Student: The target is a flavin reductase like domain-containing protein from Streptomyces.

Target sequence: MNPPTDPPTDPLGDPPAGQVDPAAFRHVLGHVPTSVCVVTTTTARGPVGVTVGSFTSVSLDPPLVVFYGGLRSASARAIVDAGRFRVNVLAEDQHEVCAAFAGRAADRFGTGTWDLAAPAGPRLDGALAWLECDVEDSYPAGDHLAVVGRVRHPEAADGRRGPLVFQRGRLSRLDPATARHTPTHPFDWWGI

Starting minibinder: MTKEEFFKLLDKAKTDEEKDAIALQAIFEAYDDPSEEAEELSELASYFMYELNKDDDFDFSLFI

The predicted pose of the binder on its target:
Amino acid sequence: MNPPTDPPTDPLGDPPAGQVDPAAFRHVLGHVPTSVCVVTTTTARGPVGVTVGSFTSVSLDPPLVVFYGGLRSASARAIVDAGRFRVNVLAEDQHEVCAAFAGRAADRFGTGTWDLAAPAGPRLDGALAWLECDVEDSYPAGDHLAVVGRVRHPEAADGRRGPLVFQRGRLSRLDPATARHTPTHPFDWWGI
Amino acid sequence: MTKEEFFKLLDKAKTDEEKDAIALQAIFEAYDDPSEEAEELSELASYFMYELNKDDDFDFSLFI
């Protein structure tokens, strides 16, 4: 296999014929809003964590969740090897914590307030919710590693802060004006 | 940041770490900027960051 020559100077250039255009693929998928989570564990060499937008539910019985990390992520592999992890669901005001795990910075736990000794992995103070998990299974899925967790302890924060959201390549928050309770009048549901 | 500024900064960057930082800056500035231009740049920067890091040890998977 030939090594790559140079990074593309125009990421919107045409792909080889017969392949899904990565920019088009990402643009379409970007319409799907995701949560933003930091998945953490503690290893003998210290705490590790990975930011994911792929966290979702899998099963109620048993209680299972999944996230996907890059197949070459040392932190995702460390989570599988540790056999336990914590999901920290980021609140709308925690975009800087999310960034601390992006890029190649050395001190990822230096942003935000963390209890590094918490069960299953470092606990982010001020998060929207937390899930302590055992690793139930892991398997490669293309260029990612799927990690299935068995939830041992779910917890939601008190209060009404919204989630940090990722959509269309952009970190966002939900608009409070549109986050309404179920309508109280019967015809509001049908637009009458 | 404007798209022109983004590409100028990338042209000057000497390391992948510097390029990551430029892309993150564009994404984060868009968090508080409701304009269509900021949304478009954040999407471009997110794509660029993925392409830059997809073959490396990278702990950030908001966009596959």

Tutor: Every structure and change in binding here is computed, not measured.

Student: What does D20H+S42Y do to the binder?

Tutor: It is predicted to impair binding, so the start remains the current lead. In helix 2, D20 forms a salt bridge with target R104; in helix 3, S42 hydrogen-bonds to the backbone of target G169. Bulkier rings may fit poorly, but the mutant cannot be placed reliably, leaving the cause uncertain.

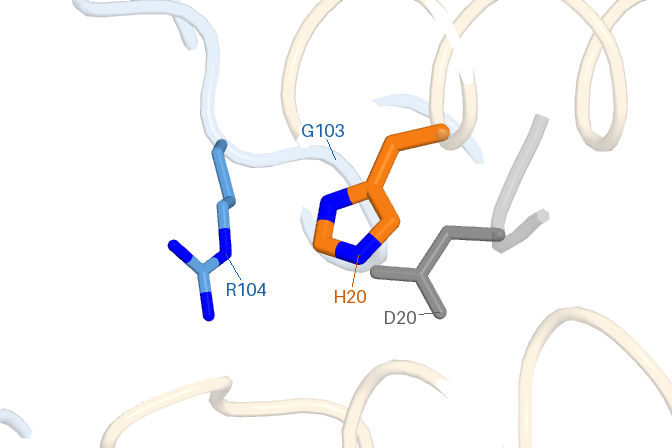
D20H beside target G103 and R104, with the old side chain gray, the new one orange and target residues blue. Dashes in these pictures mark polar contacts in a single prediction; the description keeps to bonds found in a majority of the models.

Student: And Y50W?

Tutor: Computed binding is essentially unchanged, and tyrosine stays. Either ring on helix 3 rests against target R26. Tryptophan loses the hydrogen bond to target D143, which suggests that bond matters little.

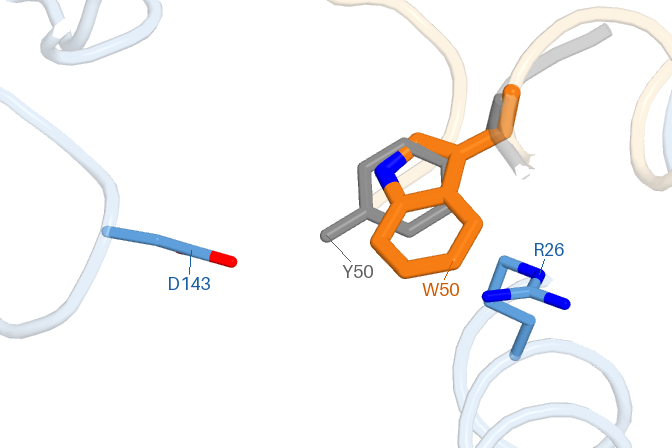
Y50W with target R26 and D143.

Student: How about F28R+F58S?

Tutor: The pair is predicted to be harmless, but is not kept. In helix 2, arginine still touches target A99, trading contact with target L171 for a salt bridge to E96. Binder position 58, in the terminal loop, only grazes the target either way.

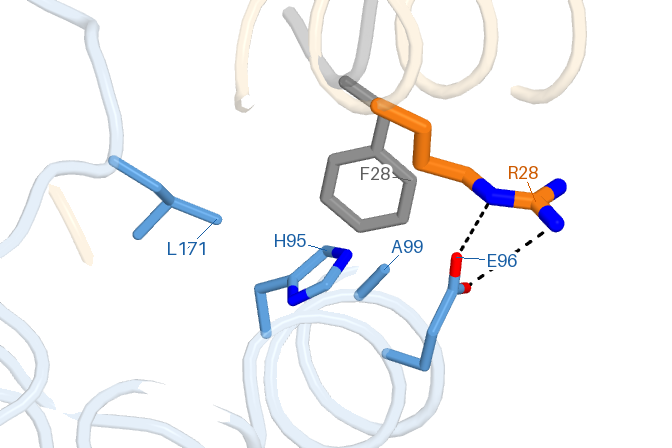
F28R with target H95, E96, A99 and L171.

Student: What comes of S35N+L44A?

Tutor: The predicted effect is neutral, so the current lead stands. Loop residue S35 merely brushes target R170, and neither its replacement nor either side chain at helix 3 position 44 makes lasting contact.

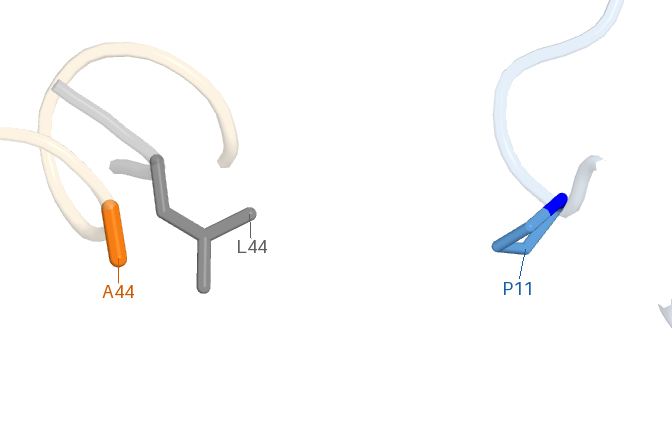
L44A with target P11.

Student: And F28N+L62H?

Tutor: Computed binding holds level, and neither is adopted. F28 lies against target A99 and L171, and loop residue L62 against target V36, T51, V52 and F166. Both polar replacements make only glancing contact, so the contacts do not explain this tolerance.

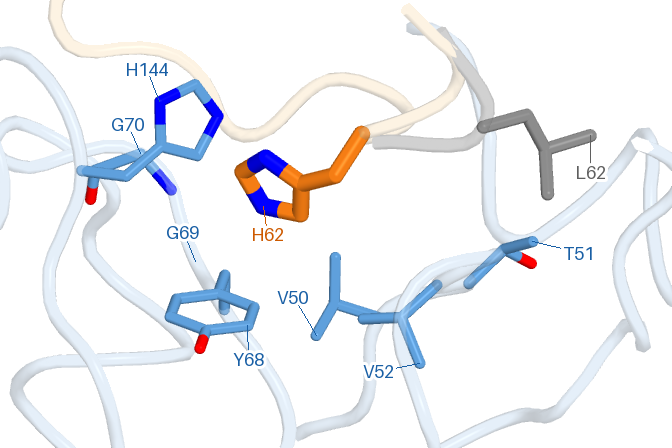
L62H with target V50, T51, V52, Y68, G69, G70 and H144.

Student: What about D32E+D56S?

Tutor: This mutant is predicted to improve binding and becomes the current lead. Glutamate, one carbon longer, reaches from helix 2 to touch and hydrogen-bond with target H95, while loop position 56 gives up its salt bridge to target R104. The added reach may outweigh that loss, though neither substitution is tested alone.

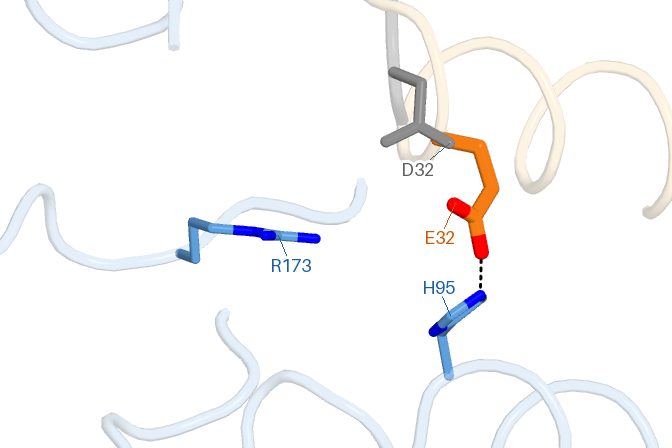
D32E with target H95 and R173.

Student: How does D59S+L62R fare?

Tutor: Computed binding goes down, and both are dropped. Serine loses the loop's contacts with target V50 and S73. Arginine leaves target V36, T51 and F166 to hydrogen-bond with the backbone of target L29, and the binder shifts. A charge may suit leucine's largely nonpolar site poorly.

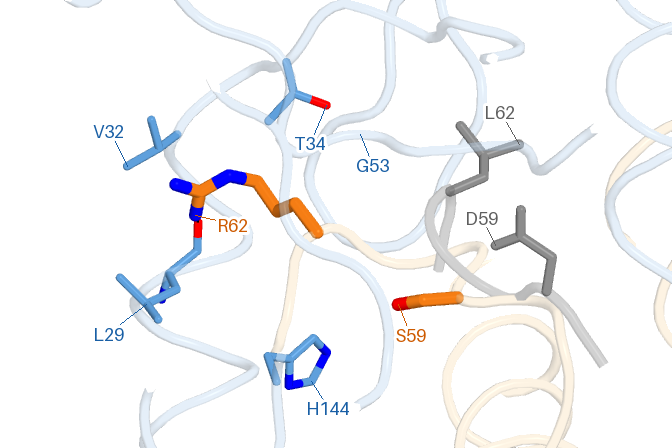
L62R+D59S, the old binder overlaid on the new pose, with target L29, V32, T34, G53 and H144.

Student: And D16P+E43Q?

Tutor: The predicted effect is negative, so neither stays. Glutamine adds a hydrogen bond from helix 3 to the backbone of target R168, but proline loses contact with target R104, and binder E32 lets go of target H95. Proline, lacking a backbone NH, might also disturb helix 2.

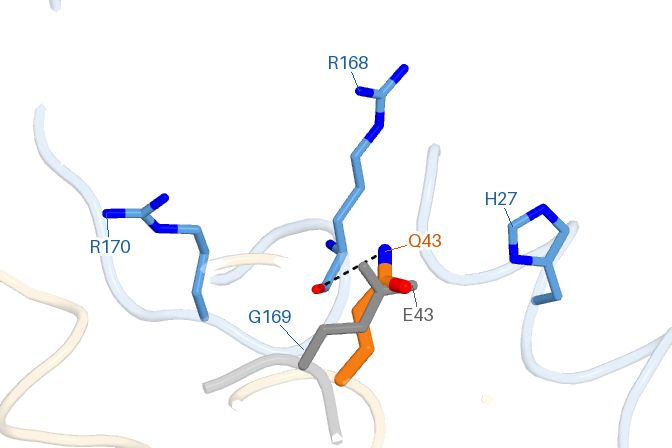
E43Q with target H27, R168, G169 and R170.

Student: What does F28L do?

Tutor: Computed binding goes up sharply, and leucine joins the current lead. Phenylalanine sits against target H95 and E96 in this background, whereas leucine meets target H95 and A99. A smaller, branched hydrophobic group probably fits that target helix better, though the contacts change little for so large a gain.

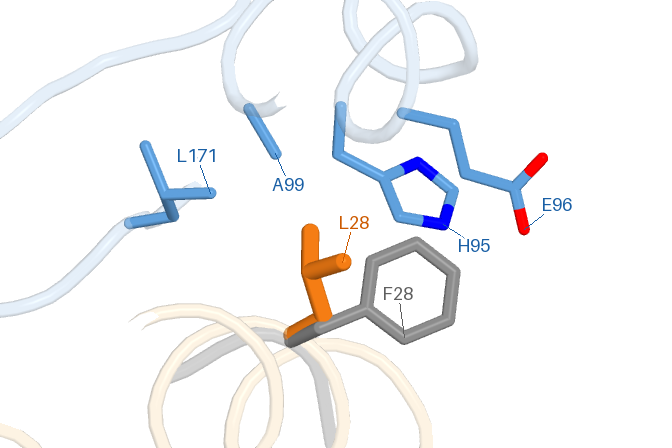
F28L with target H95, E96, A99 and L171.

Student: And L28R+F58L?

Tutor: This is predicted to be very harmful, and is set aside. Arginine exchanges packing against target H95 and A99 for a salt bridge with E96. Binder F58, which now touches target A102, G103, R104 and R108, keeps only G103 as leucine. The charge pair apparently cannot replace the lost packing.

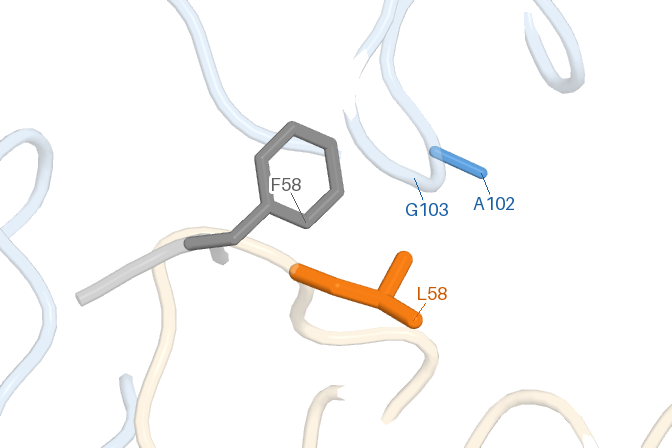
F58L, the old binder overlaid on the new pose, with target A102 and G103.

Student: What about Y47D+F58V?

Tutor: The pair is predicted to be helpful and enters the current lead. On helix 3, tyrosine only skims target R26, while the negatively charged aspartate forms a salt bridge with it. Valine retains target G103 and R104 but loses A102 and R108. The bridge is a plausible cause, but the two effects cannot be separated.

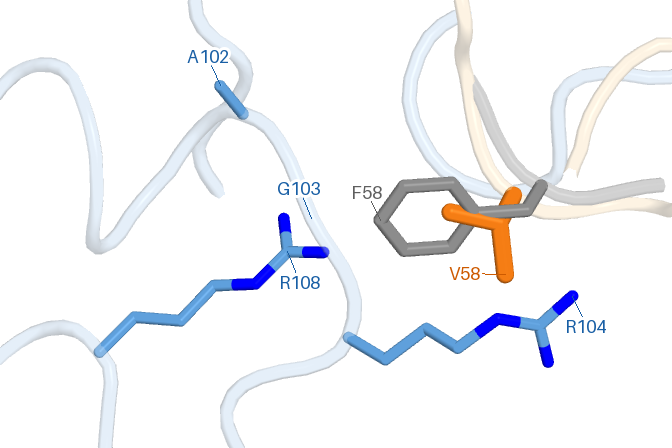
F58V with target A102, G103, R104 and R108.

Student: How does L28F+L62P compare?

Tutor: Computed binding goes down steeply, so both leucines stay. Phenylalanine adds contacts with target E96 and L171, yet reverses a very favorable substitution. Proline keeps target T51, loses target F166 and restricts the loop's backbone. Both may contribute.

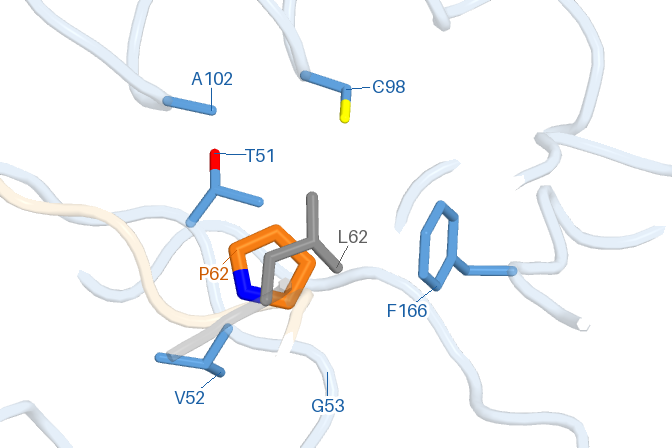
L62P with target T51, V52, G53, C98, A102 and F166.

Student: And Y31G?

Tutor: It is predicted to impair binding, and tyrosine is retained. From helix 2, Y31 nestles against target H95, L164, L171, S172 and R173, hydrogen-bonding to the target's R173 and E92 backbone. Glycine has neither ring nor hydroxyl to offer, which likely explains the decline. Binder E32 also loses target H95.

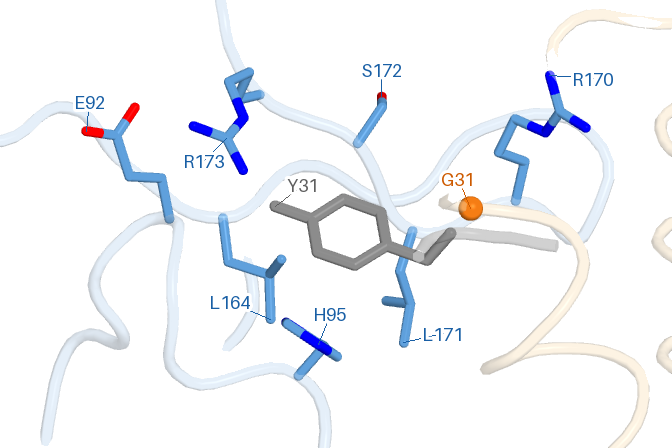
Y31G with target E92, H95, L164, R170, L171, S172 and R173.

Student: What happens with D16T?

Tutor: It is predicted to be harmless, without displacing the current lead. Threonine still leans on target R104 but cannot form aspartate's salt bridge, so that charge seems dispensable.

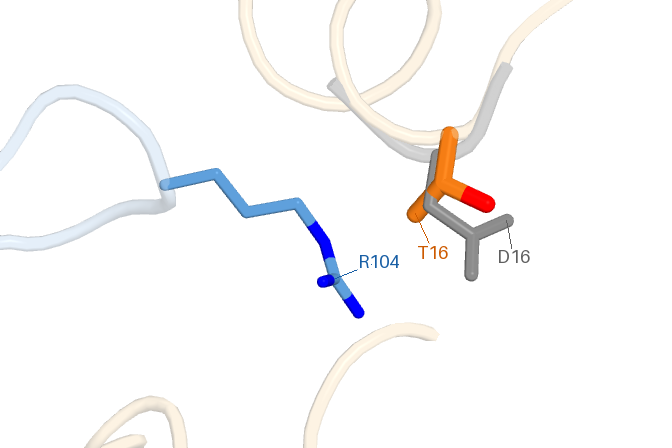
D16T with target R104.

Student: And D20Y+F63V?

Tutor: The predicted effect is strongly negative, and neither is kept. Tyrosine stays against target G103 and R104, but its hydrogen bond goes to the backbone of target A102 instead of R104. In the loop, valine keeps target F166 while losing target A102 and a backbone hydrogen bond to target R26. Added bulk at 20, lost reach at 63, or both could be responsible.

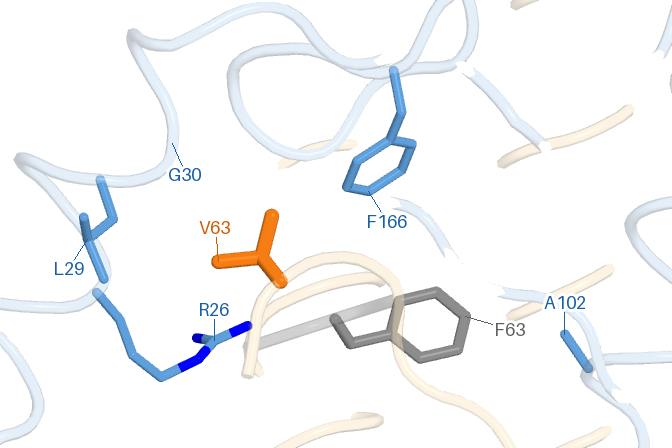
F63V with target R26, L29, G30, A102 and F166.

Student: What about S56D+L62F?

Tutor: Computed binding goes down, leaving the current lead in place. Aspartate restores its salt bridge to target R104, but phenylalanine finds no stable contact where leucine touches target T51 and F166. The ring may be too large for that spot.

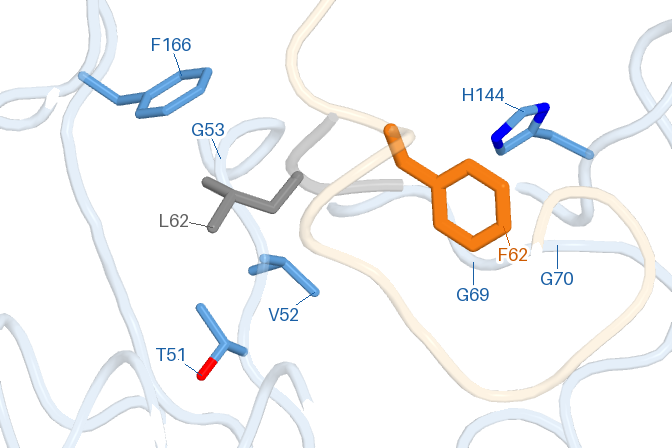
L62F with target T51, V52, G53, G69, G70, H144 and F166.

Student: Which design ranks best overall?

Tutor: The one carrying F28L+D32E+Y47D+D56S+F58V, predicted to bind far better than the start.

Its sequence: MTKEEFFKLLDKAKTDEEKDAIALQAILEAYEDPSEEAEELSELASDFMYELNKDSDVDFSLFI

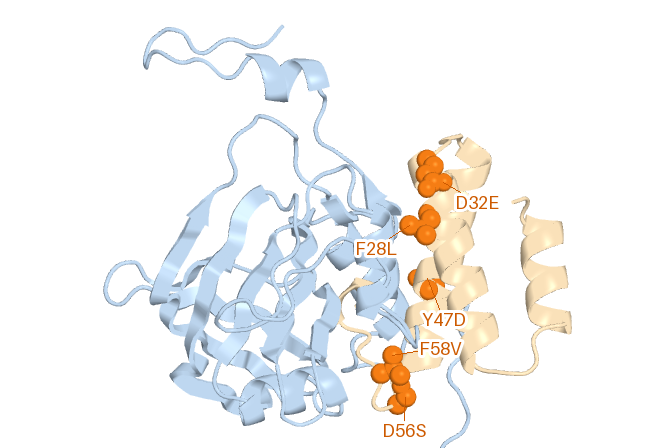
The whole final complex, with the target pale blue, the binder pale orange and side chains that differ from the start as orange spheres.

Student: So what does this target want from a binder?

Tutor: On binder helix 2, the predictions favor leucine at 28 against target H95 and A99, and tyrosine at 31 for both packing and hydrogen bonds. Single substitutions support each. Paired substitutions suggest glutamate at 32 to reach target H95 and aspartate at 47 to pair with target R26, alongside serine at 56 and valine at 58. They also favor keeping aspartate at 20 near target R104, aspartate at 59 near target S73, and the binder's hydrophobic L62 and F63 against target F166.

The predictions argue against phenylalanine or arginine at 28 and glycine at 31. More tentatively, they disfavor rings at 20, valine at 63, and arginine, proline or phenylalanine at 62, although histidine there is tolerated in one pair. An extra salt bridge does not ensure better computed binding when packing is lost along with it.